Refining a minibinder against a response regulatory domain

The target was a response regulatory domain-containing protein from the Bacteroidota/Chlorobiota group. Its binding site combined a helical surface, bearing both hydrophobic and acidic side chains, with a neighbouring loop. The binder was a helical minibinder of 64 residues. Every structure and every effect on binding described here was predicted by computation, not measured.

Target sequence: MSKDTVLVVEDDQLLREVIEDLLQIYEIKVKTVGSSIEADAWLEAHIPDIIICDLFLPTESGIQWLNKVSDRLIKRNSSVILLSADHQRTDEMLKDGPISPLVKHQLKKPFKNDELVRLINLLQVNT

Starting binder: SEHPRRVVARVVDAVSQLGLYGGPLAEFLVRKRIYVLVPEATPEEFEAMVREVMRRLAERKRAQ

The predicted pose of the binder on its target:
Amino acid sequence: MSKDTVLVVEDDQLLREVIEDLLQIYEIKVKTVGSSIEADAWLEAHIPDIIICDLFLPTESGIQWLNKVSDRLIKRNSSVILLSADHQRTDEMLKDGPISPLVKHQLKKPFKNDELVRLINLLQVNT
Amino acid sequence: SEHPRRVVARVVDAVSQLGLYGGPLAEFLVRKRIYVLVPEATPEEFEAMVREVMRRLAERKRAQ
Repeated sequence: MSKDTVLVVEDDQLLREVIEDLLQIYEIKVKTVGSSIEADAWLEAHIPDIIICDLFLPTESGIQWLNKVSDRLIKRNSSVILLSADHQRTDEMLKDGPISPLVKHQLKKPFKNDELVRLINLLQVNT
Repeated sequence: SEHPRRVVARVVDAVSQLGLYGGPLAEFLVRKRIYVLVPEATPEEFEAMVREVMRRLAERKRAQ
């Protein structure tokens, strides 16, 4: 099973579309979804190598959702990247939850230059 | 389709979130997004929107 698919969970549609365009330019296989509900549907048939997930989703926190799906991600040894805005705190949100060992990085928006692409490439080499 | 001024603002916000403020990559993403969001734009309207987005991205870079 391929380990090169990236799942992006981001509720801002235009941001999702620009992220998808960027990753496609770098030939990174990507699926983007706007909610945990859409992500759950996709996970029924696929398991990503890397999940990029916003801390806040329309119906629940991204960390709460990630903890709920963590068994599948642990089995695949997926890597998790959290997206946050300025002034968001994640240390207590991650505390002792089952997703915590899979969280490899946190990126703050706006991203620095090619930071997202560089990170994905590093994680794909190590998985 | 969405009103051109709103499209410009939204594209500026999304592209800047990626840390892109100019250059060929930023312009490619901007053009692709405007083309999808305003498929009815005339060539003149399209280029005007691209120019405005690129101008506002540069302005945001200078404000940092």

On the target, L14, L15, V18, I19, L22 and I25 formed a nonpolar patch, bordered by acidic E17 and D21 and by the stretch from K109 to N113. The binder's first helix brought R10, A14, Q17 and L18 to this patch, and the backbones of its Q17 and G19 hydrogen-bonded to target F111. Its second helix contributed L25, F28, L29 and L37, along with salt bridges from K32 and R33. Each mutant was made from, and compared with, the current lead, initially this starting design.

The first mutant, L18->E, was predicted to bind far more weakly. Binder L18, at the end of the first helix, had nestled against target V18, L22 and F111, and with glutamate there no reliable complex emerged. Burying a carboxylate among nonpolar groups strips it of water without supplying a partner, which probably explains the loss.

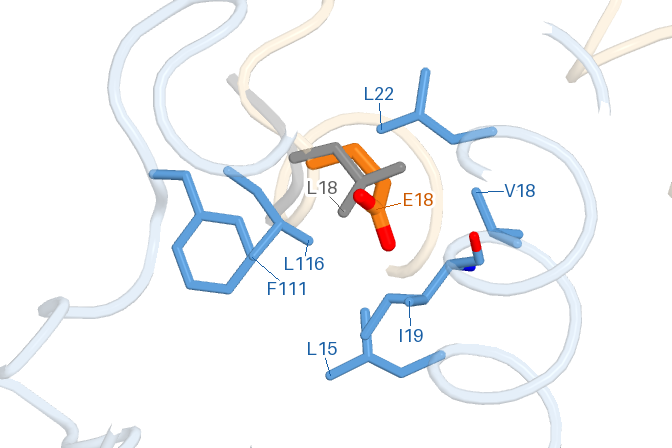
L18->E overlaid on the earlier pose, with the old side chain in gray, the new one in orange and target residues, including V18, L22 and F111, in blue. Only one of the repeated predictions is pictured each time, with dashes for its possible hydrogen bonds; the discussion ignores those that don't recur across predictions.

V11->P was expected to reduce affinity sharply. Binder V11 had only grazed target L14, yet the mutant could not be placed on the target with confidence. Proline lacks the amide hydrogen needed within a helix, so distortion of the first helix is a likelier cause than the loss of that marginal contact.

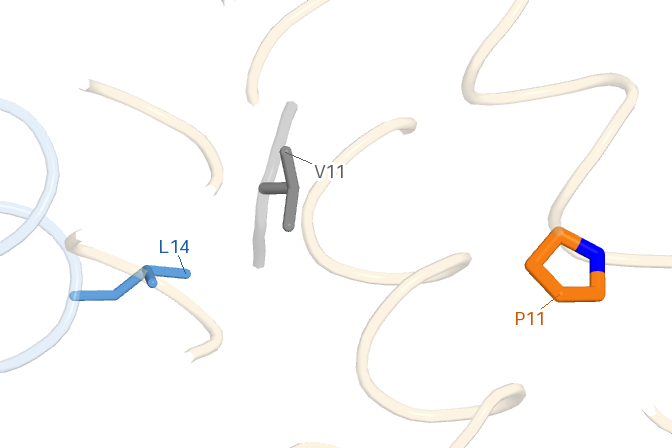
V11->P superimposed on the earlier pose, beside target L14.

The change Q17->M was predicted to improve binding. Near the end of the first helix, glutamine had rested on target L15. Methionine kept that contact and the backbone hydrogen bond to target F111 while also reaching target K109 and P110. Its flexible, nonpolar chain plausibly suited the proline ring and the hydrocarbon part of the lysine. This mutant became the current lead.

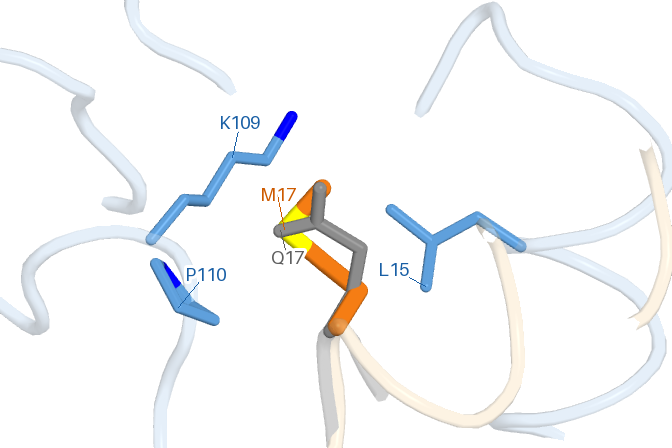
Q17->M with target L15, K109 and P110.

With M17->F + L18->W, the design was much less likely to bind, by the model. Binder M17 had reached the target loop, while L18 had occupied the nonpolar patch and, in the current lead, also hydrogen-bonded through its backbone to target N113. The mutant gave no dependable bound structure. Adjacent aromatic rings may have been too bulky, although neither change was tested alone.

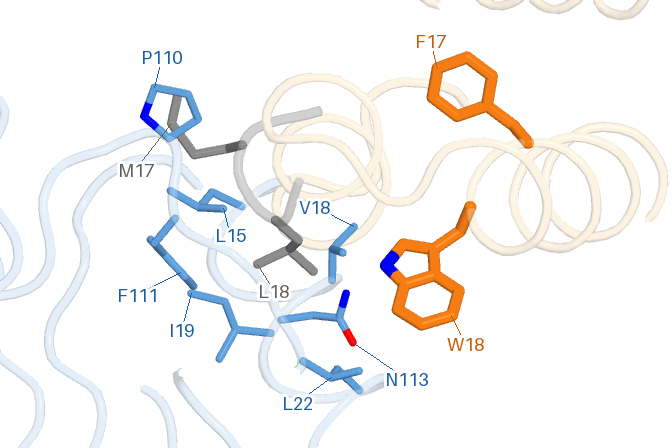
M17->F + L18->W set onto the earlier pose, among target L15, V18, L22, P110 and F111.

L18->E + R33->K was expected to be a far weaker binder, and its placement on the target was uncertain. Binder R33, in the second helix, had formed salt bridges with target E17 and D21. Lysine retained the positive charge, but its merit could not be judged, because glutamate at position 18 had already caused a large loss by itself.

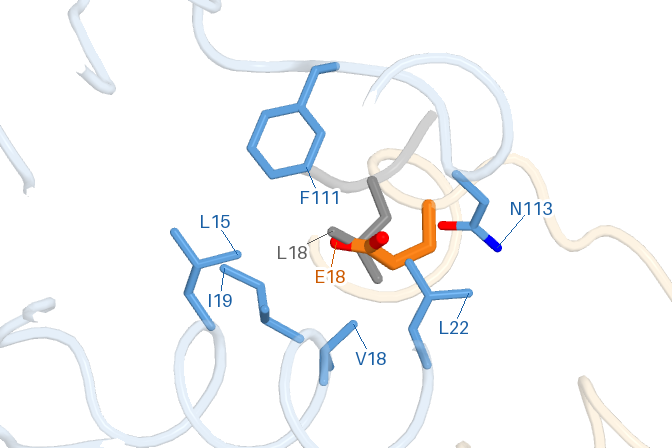
L18->E surrounded by target V18, I19, L22, F111 and N113.

V11->W was predicted to impair binding. Where valine had scarcely met the target, tryptophan lay against its L14 and V18. Elsewhere, however, target N113 lost both its hydrogen bonds with binder L18 and its contact with binder L20. The large ring may have shifted the first helix, gaining contact in one place at a greater cost in another.

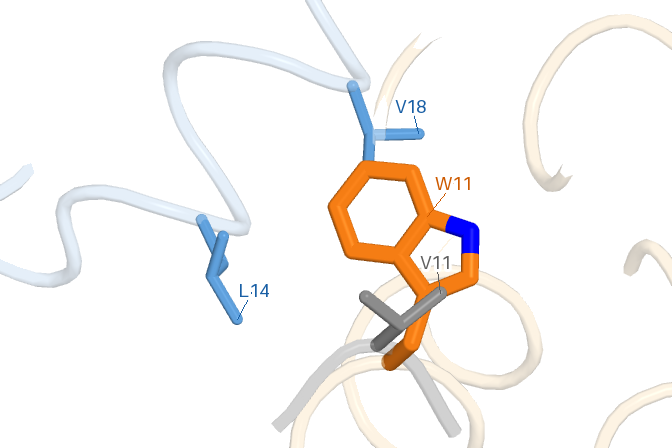
V11->W next to target L14 and V18.

The mutant K32->R was predicted to bind more tightly and became the current lead. At this second-helix position, both lysine and arginine lay against target D21 and formed a salt bridge with it, so the contacts alone do not explain the gain. Arginine's broad guanidinium group may have offered the carboxylate better hydrogen-bonding geometry.

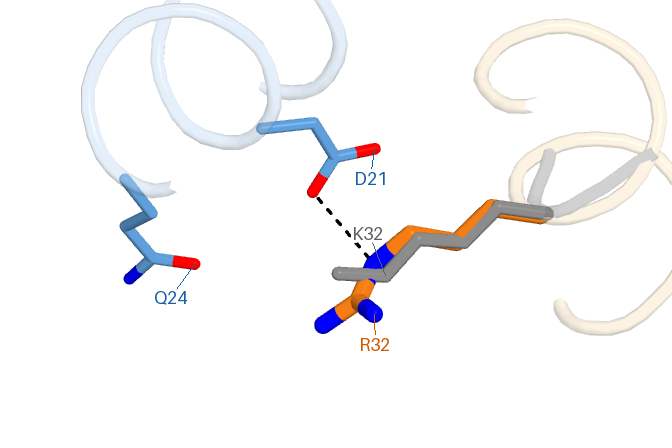
K32->R with target D21 and Q24.

F28->Y + Y35->P was expected to enhance affinity, and both second-helix changes were carried forward. Tyrosine at position 28 rested on target I25 just as phenylalanine had, preserving an aromatic ring against a nonpolar side chain. Position 35 made no lasting contact with the target before or after. The contacts therefore reveal neither why the pair helped nor which change was responsible.

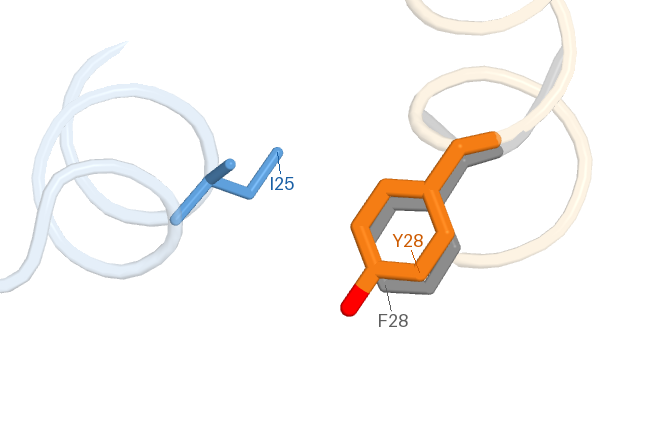
F28->Y beside target I25.

L29->F + R33->Q was predicted to impair binding severely. Binder L29 had touched target D21, and phenylalanine extended that contact to target V18, L22 and I25. Glutamine at position 33 stayed against target L14 and V18 but gave up the salt bridges to E17 and D21. Binder V36 also gained contacts, while binder L20 and L25 lost theirs with target N113 and L22, respectively. The added packing apparently could not offset the losses, though the two changes cannot be separated.

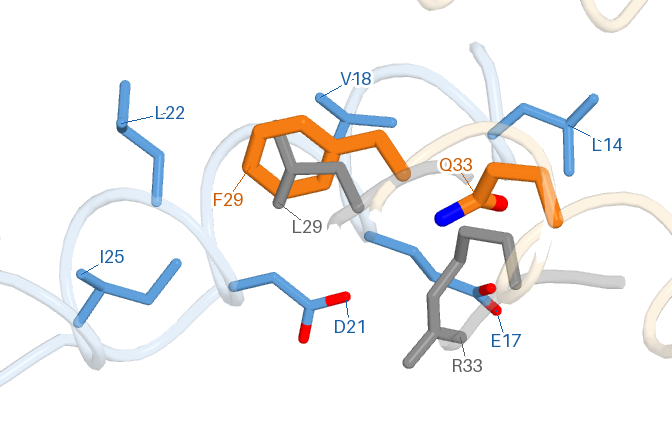
L29->F + R33->Q facing target L14, E17, V18, D21, L22 and I25.

By the model, M17->L + L29->D was far less likely to bind. No trustworthy arrangement of the complex was found. Aspartate put a negative charge where binder L29 had met acidic target D21, making repulsion a reasonable suspect. Branched leucine might also have lacked methionine's reach toward target K109 and P110.

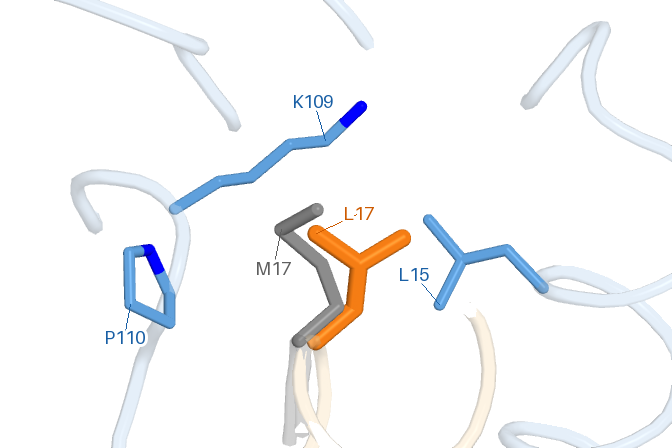
M17->L overlaid on the earlier pose, with target L15, K109 and P110.

G19->R + V36->P was expected to be a stronger binder. In the loop after the first helix, glycine had offered only a backbone hydrogen bond to target F111. Arginine preserved it and added packing against target P110, F111 and K112, with no salt bridge. Position 36, in the second helix, had no persistent target contact in either form. The new packing is an attractive explanation, but the proline may also have contributed. Both changes entered the current lead.

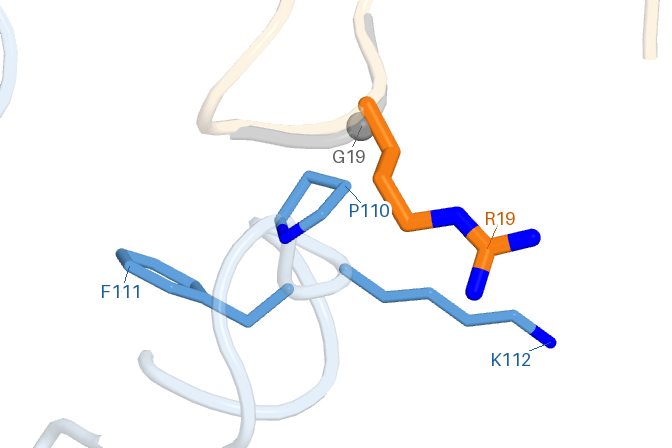
G19->R alongside target P110, F111 and K112.

The V15->W mutant was predicted to bind more weakly. This first-helix valine had just brushed target V18, whereas tryptophan pressed on target L14 and V18. Its neighbours rearranged: binder L18 exchanged target L22 for L15 and I19, and binder R33 lost its packing against target L14 and V18. As at position 11, extra bulk seemed to disturb contacts that already fitted.

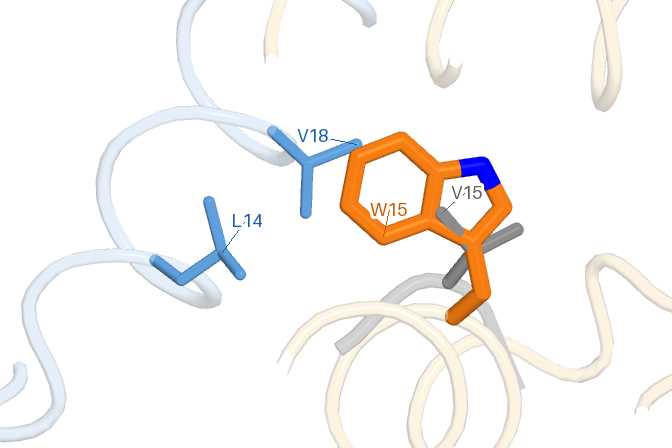
V15->W with target L14 and V18.

A14->Y was expected to reduce affinity greatly. The small first-helix alanine had sat against target L14. Tyrosine touched target D12, L14 and L15 and hydrogen-bonded to D12, so lost contacts do not account for the result. Possibly the helix approached the target too closely here to accommodate a ring without strain.

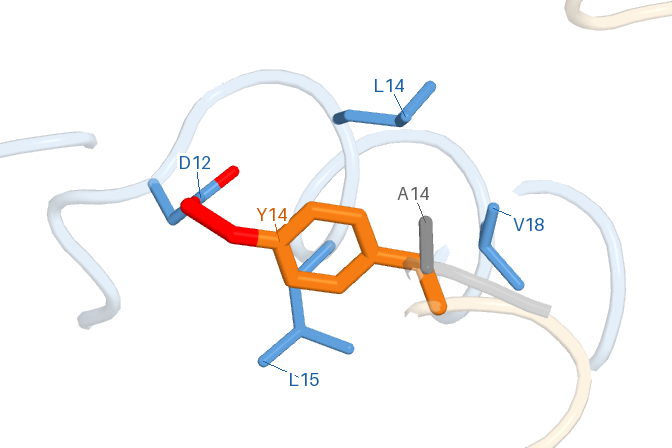
A14->Y among target D12, L14, L15 and V18.

Together, M17->Q + L20->F were predicted to impair binding. Restoring glutamine removed the contacts with target K109 and P110. In the binder's loop, phenylalanine met target N113 as leucine had, and binder L18 gained contact with target I19. The result agreed with the earlier preference for methionine over glutamine, leaving the effect of phenylalanine unresolved.

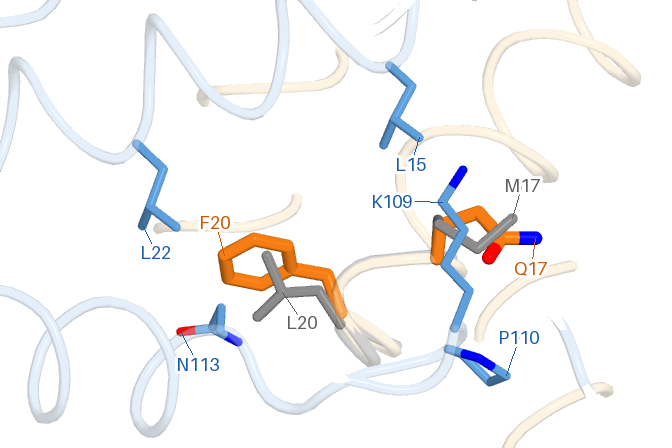
M17->Q + L20->F with target L15, L22, K109, P110 and N113.

M17->R made the design less likely to bind, by the model. Arginine kept the contact with target L15 and the backbone bond to F111, and gained a salt bridge to target D12. However, it abandoned the packing on target K109 and P110 and brought a positive charge near that lysine. Binder D13 also came close to the similarly charged target D12, and binder L18 lost target L22. These costs presumably outweighed the new salt bridge.

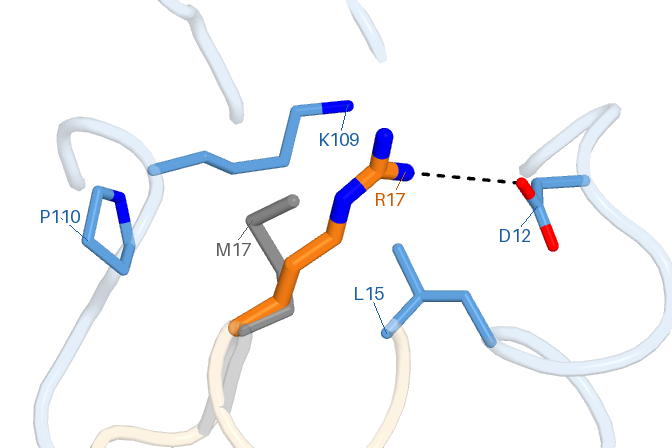
M17->R near target D12, L15, K109 and P110.

L20->H + R32->G was predicted to bind much more weakly, and no convincing complex was obtained. Binder L20 had touched target N113, and binder R32 had paired with target D21. Glycine cannot form that salt bridge and tends to destabilize helices, while histidine made the loop more polar. Either change, or both, could have been responsible.

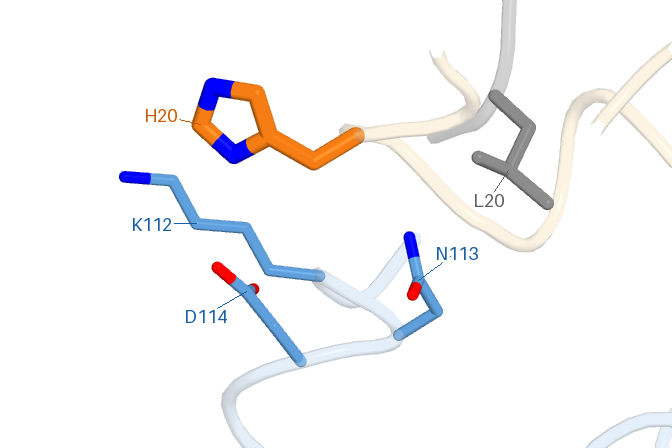
L20->H placed on the earlier pose, near target K112, N113 and D114.

With R33->Y, the design was expected to be a much weaker binder. Tyrosine still lay against target L14, E17 and V18, and it hydrogen-bonded to target D21 and the backbone of E17 and V18. The salt bridges from position 33 disappeared, however, as did the packing of binder Y28 on target I25 and binder R32 on target D21. Neutral hydrogen bonds appeared to be a poor substitute for a positive charge beside these acidic residues.

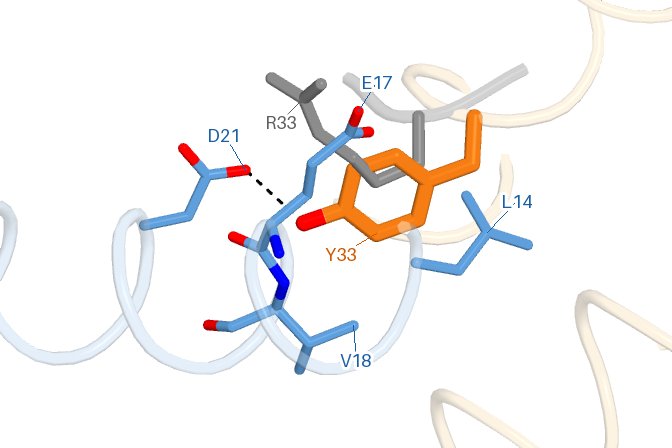
R33->Y with target L14, E17, V18 and D21.

R10->L + L25->Y was expected to reduce affinity. Binder position 10, in the first helix, only skimmed target L14 with either side chain. In the second helix, tyrosine replaced leucine's faint contacts with target L22, I25 and N113 by firmer ones with target I25 and Y26. The contacts offer no clear reason for the decline.

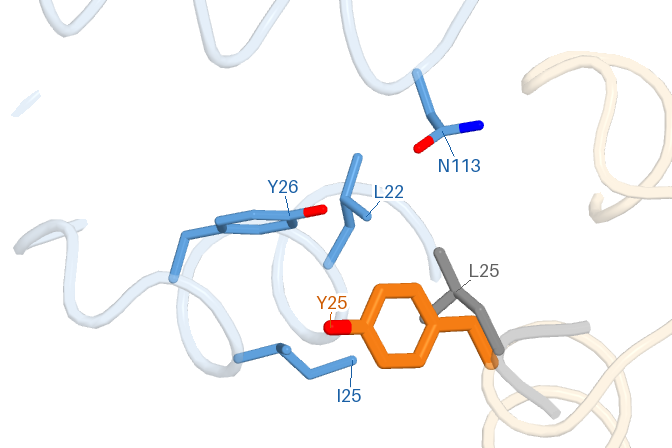
L25->Y among target L22, I25, Y26 and N113.

The pair M17->W + R33->L was predicted to impair binding. Tryptophan retained methionine's contacts, although binder L18 lost a hydrogen bond to target N113. Leucine at position 33 still touched target E17 and V18 but lost target L14 and the salt bridges. The missing charge is again a likely cause, but the penalty was smaller than for R33->Y, so charge alone probably did not set its size.

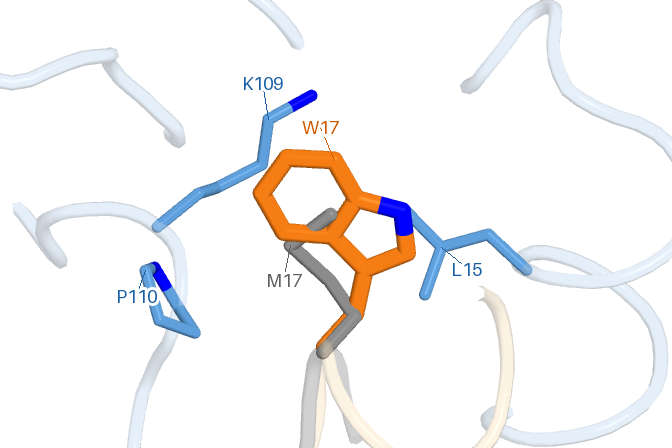
M17->W beside target L15, K109 and P110.

The best design overall was the lead established by G19->R + V36->P, which carried Q17->M + G19->R + F28->Y + K32->R + Y35->P + V36->P. It was predicted to bind far more tightly than the starting design, and its interface was modelled with confidence.

Final binder: SEHPRRVVARVVDAVSMLRLYGGPLAEYLVRRRIPPLVPEATPEEFEAMVREVMRRLAERKRAQ

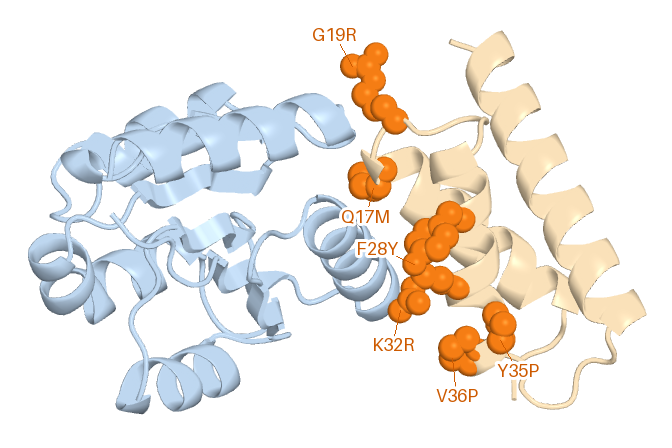
The final complex, with the target in pale blue, the binder in pale orange and side chains that differ from the start as orange spheres.

The predictions favor a binder that covers the target's nonpolar patch while holding both of its borders. At the centre, they favor leucine at binder position 18 against target V18, L22 and F111, and a small residue at position 14 against target L14, which binder L37 also touches. Toward the target loop, methionine is preferred to glutamine or arginine at position 17, and the backbone of binder residues 17 to 19 supplies hydrogen bonds to target F111 and N113. Binder R19 and L20 add packing there, and binder Y28 covers target I25, though none of these was tested alone, nor were the prolines at 35 and 36. At the acidic border, the predictions favor arginine at binder positions 32 and 33, the former paired with target D21 and the latter with both E17 and D21.

They argue against a negative charge at binder position 18, and probably at 29, against proline at 11, against large aromatic rings at 11, 14 or 15, and against a neutral residue at 33. Above all, they favor adding contacts only where the central packing, backbone hydrogen bonds and salt bridges stay intact.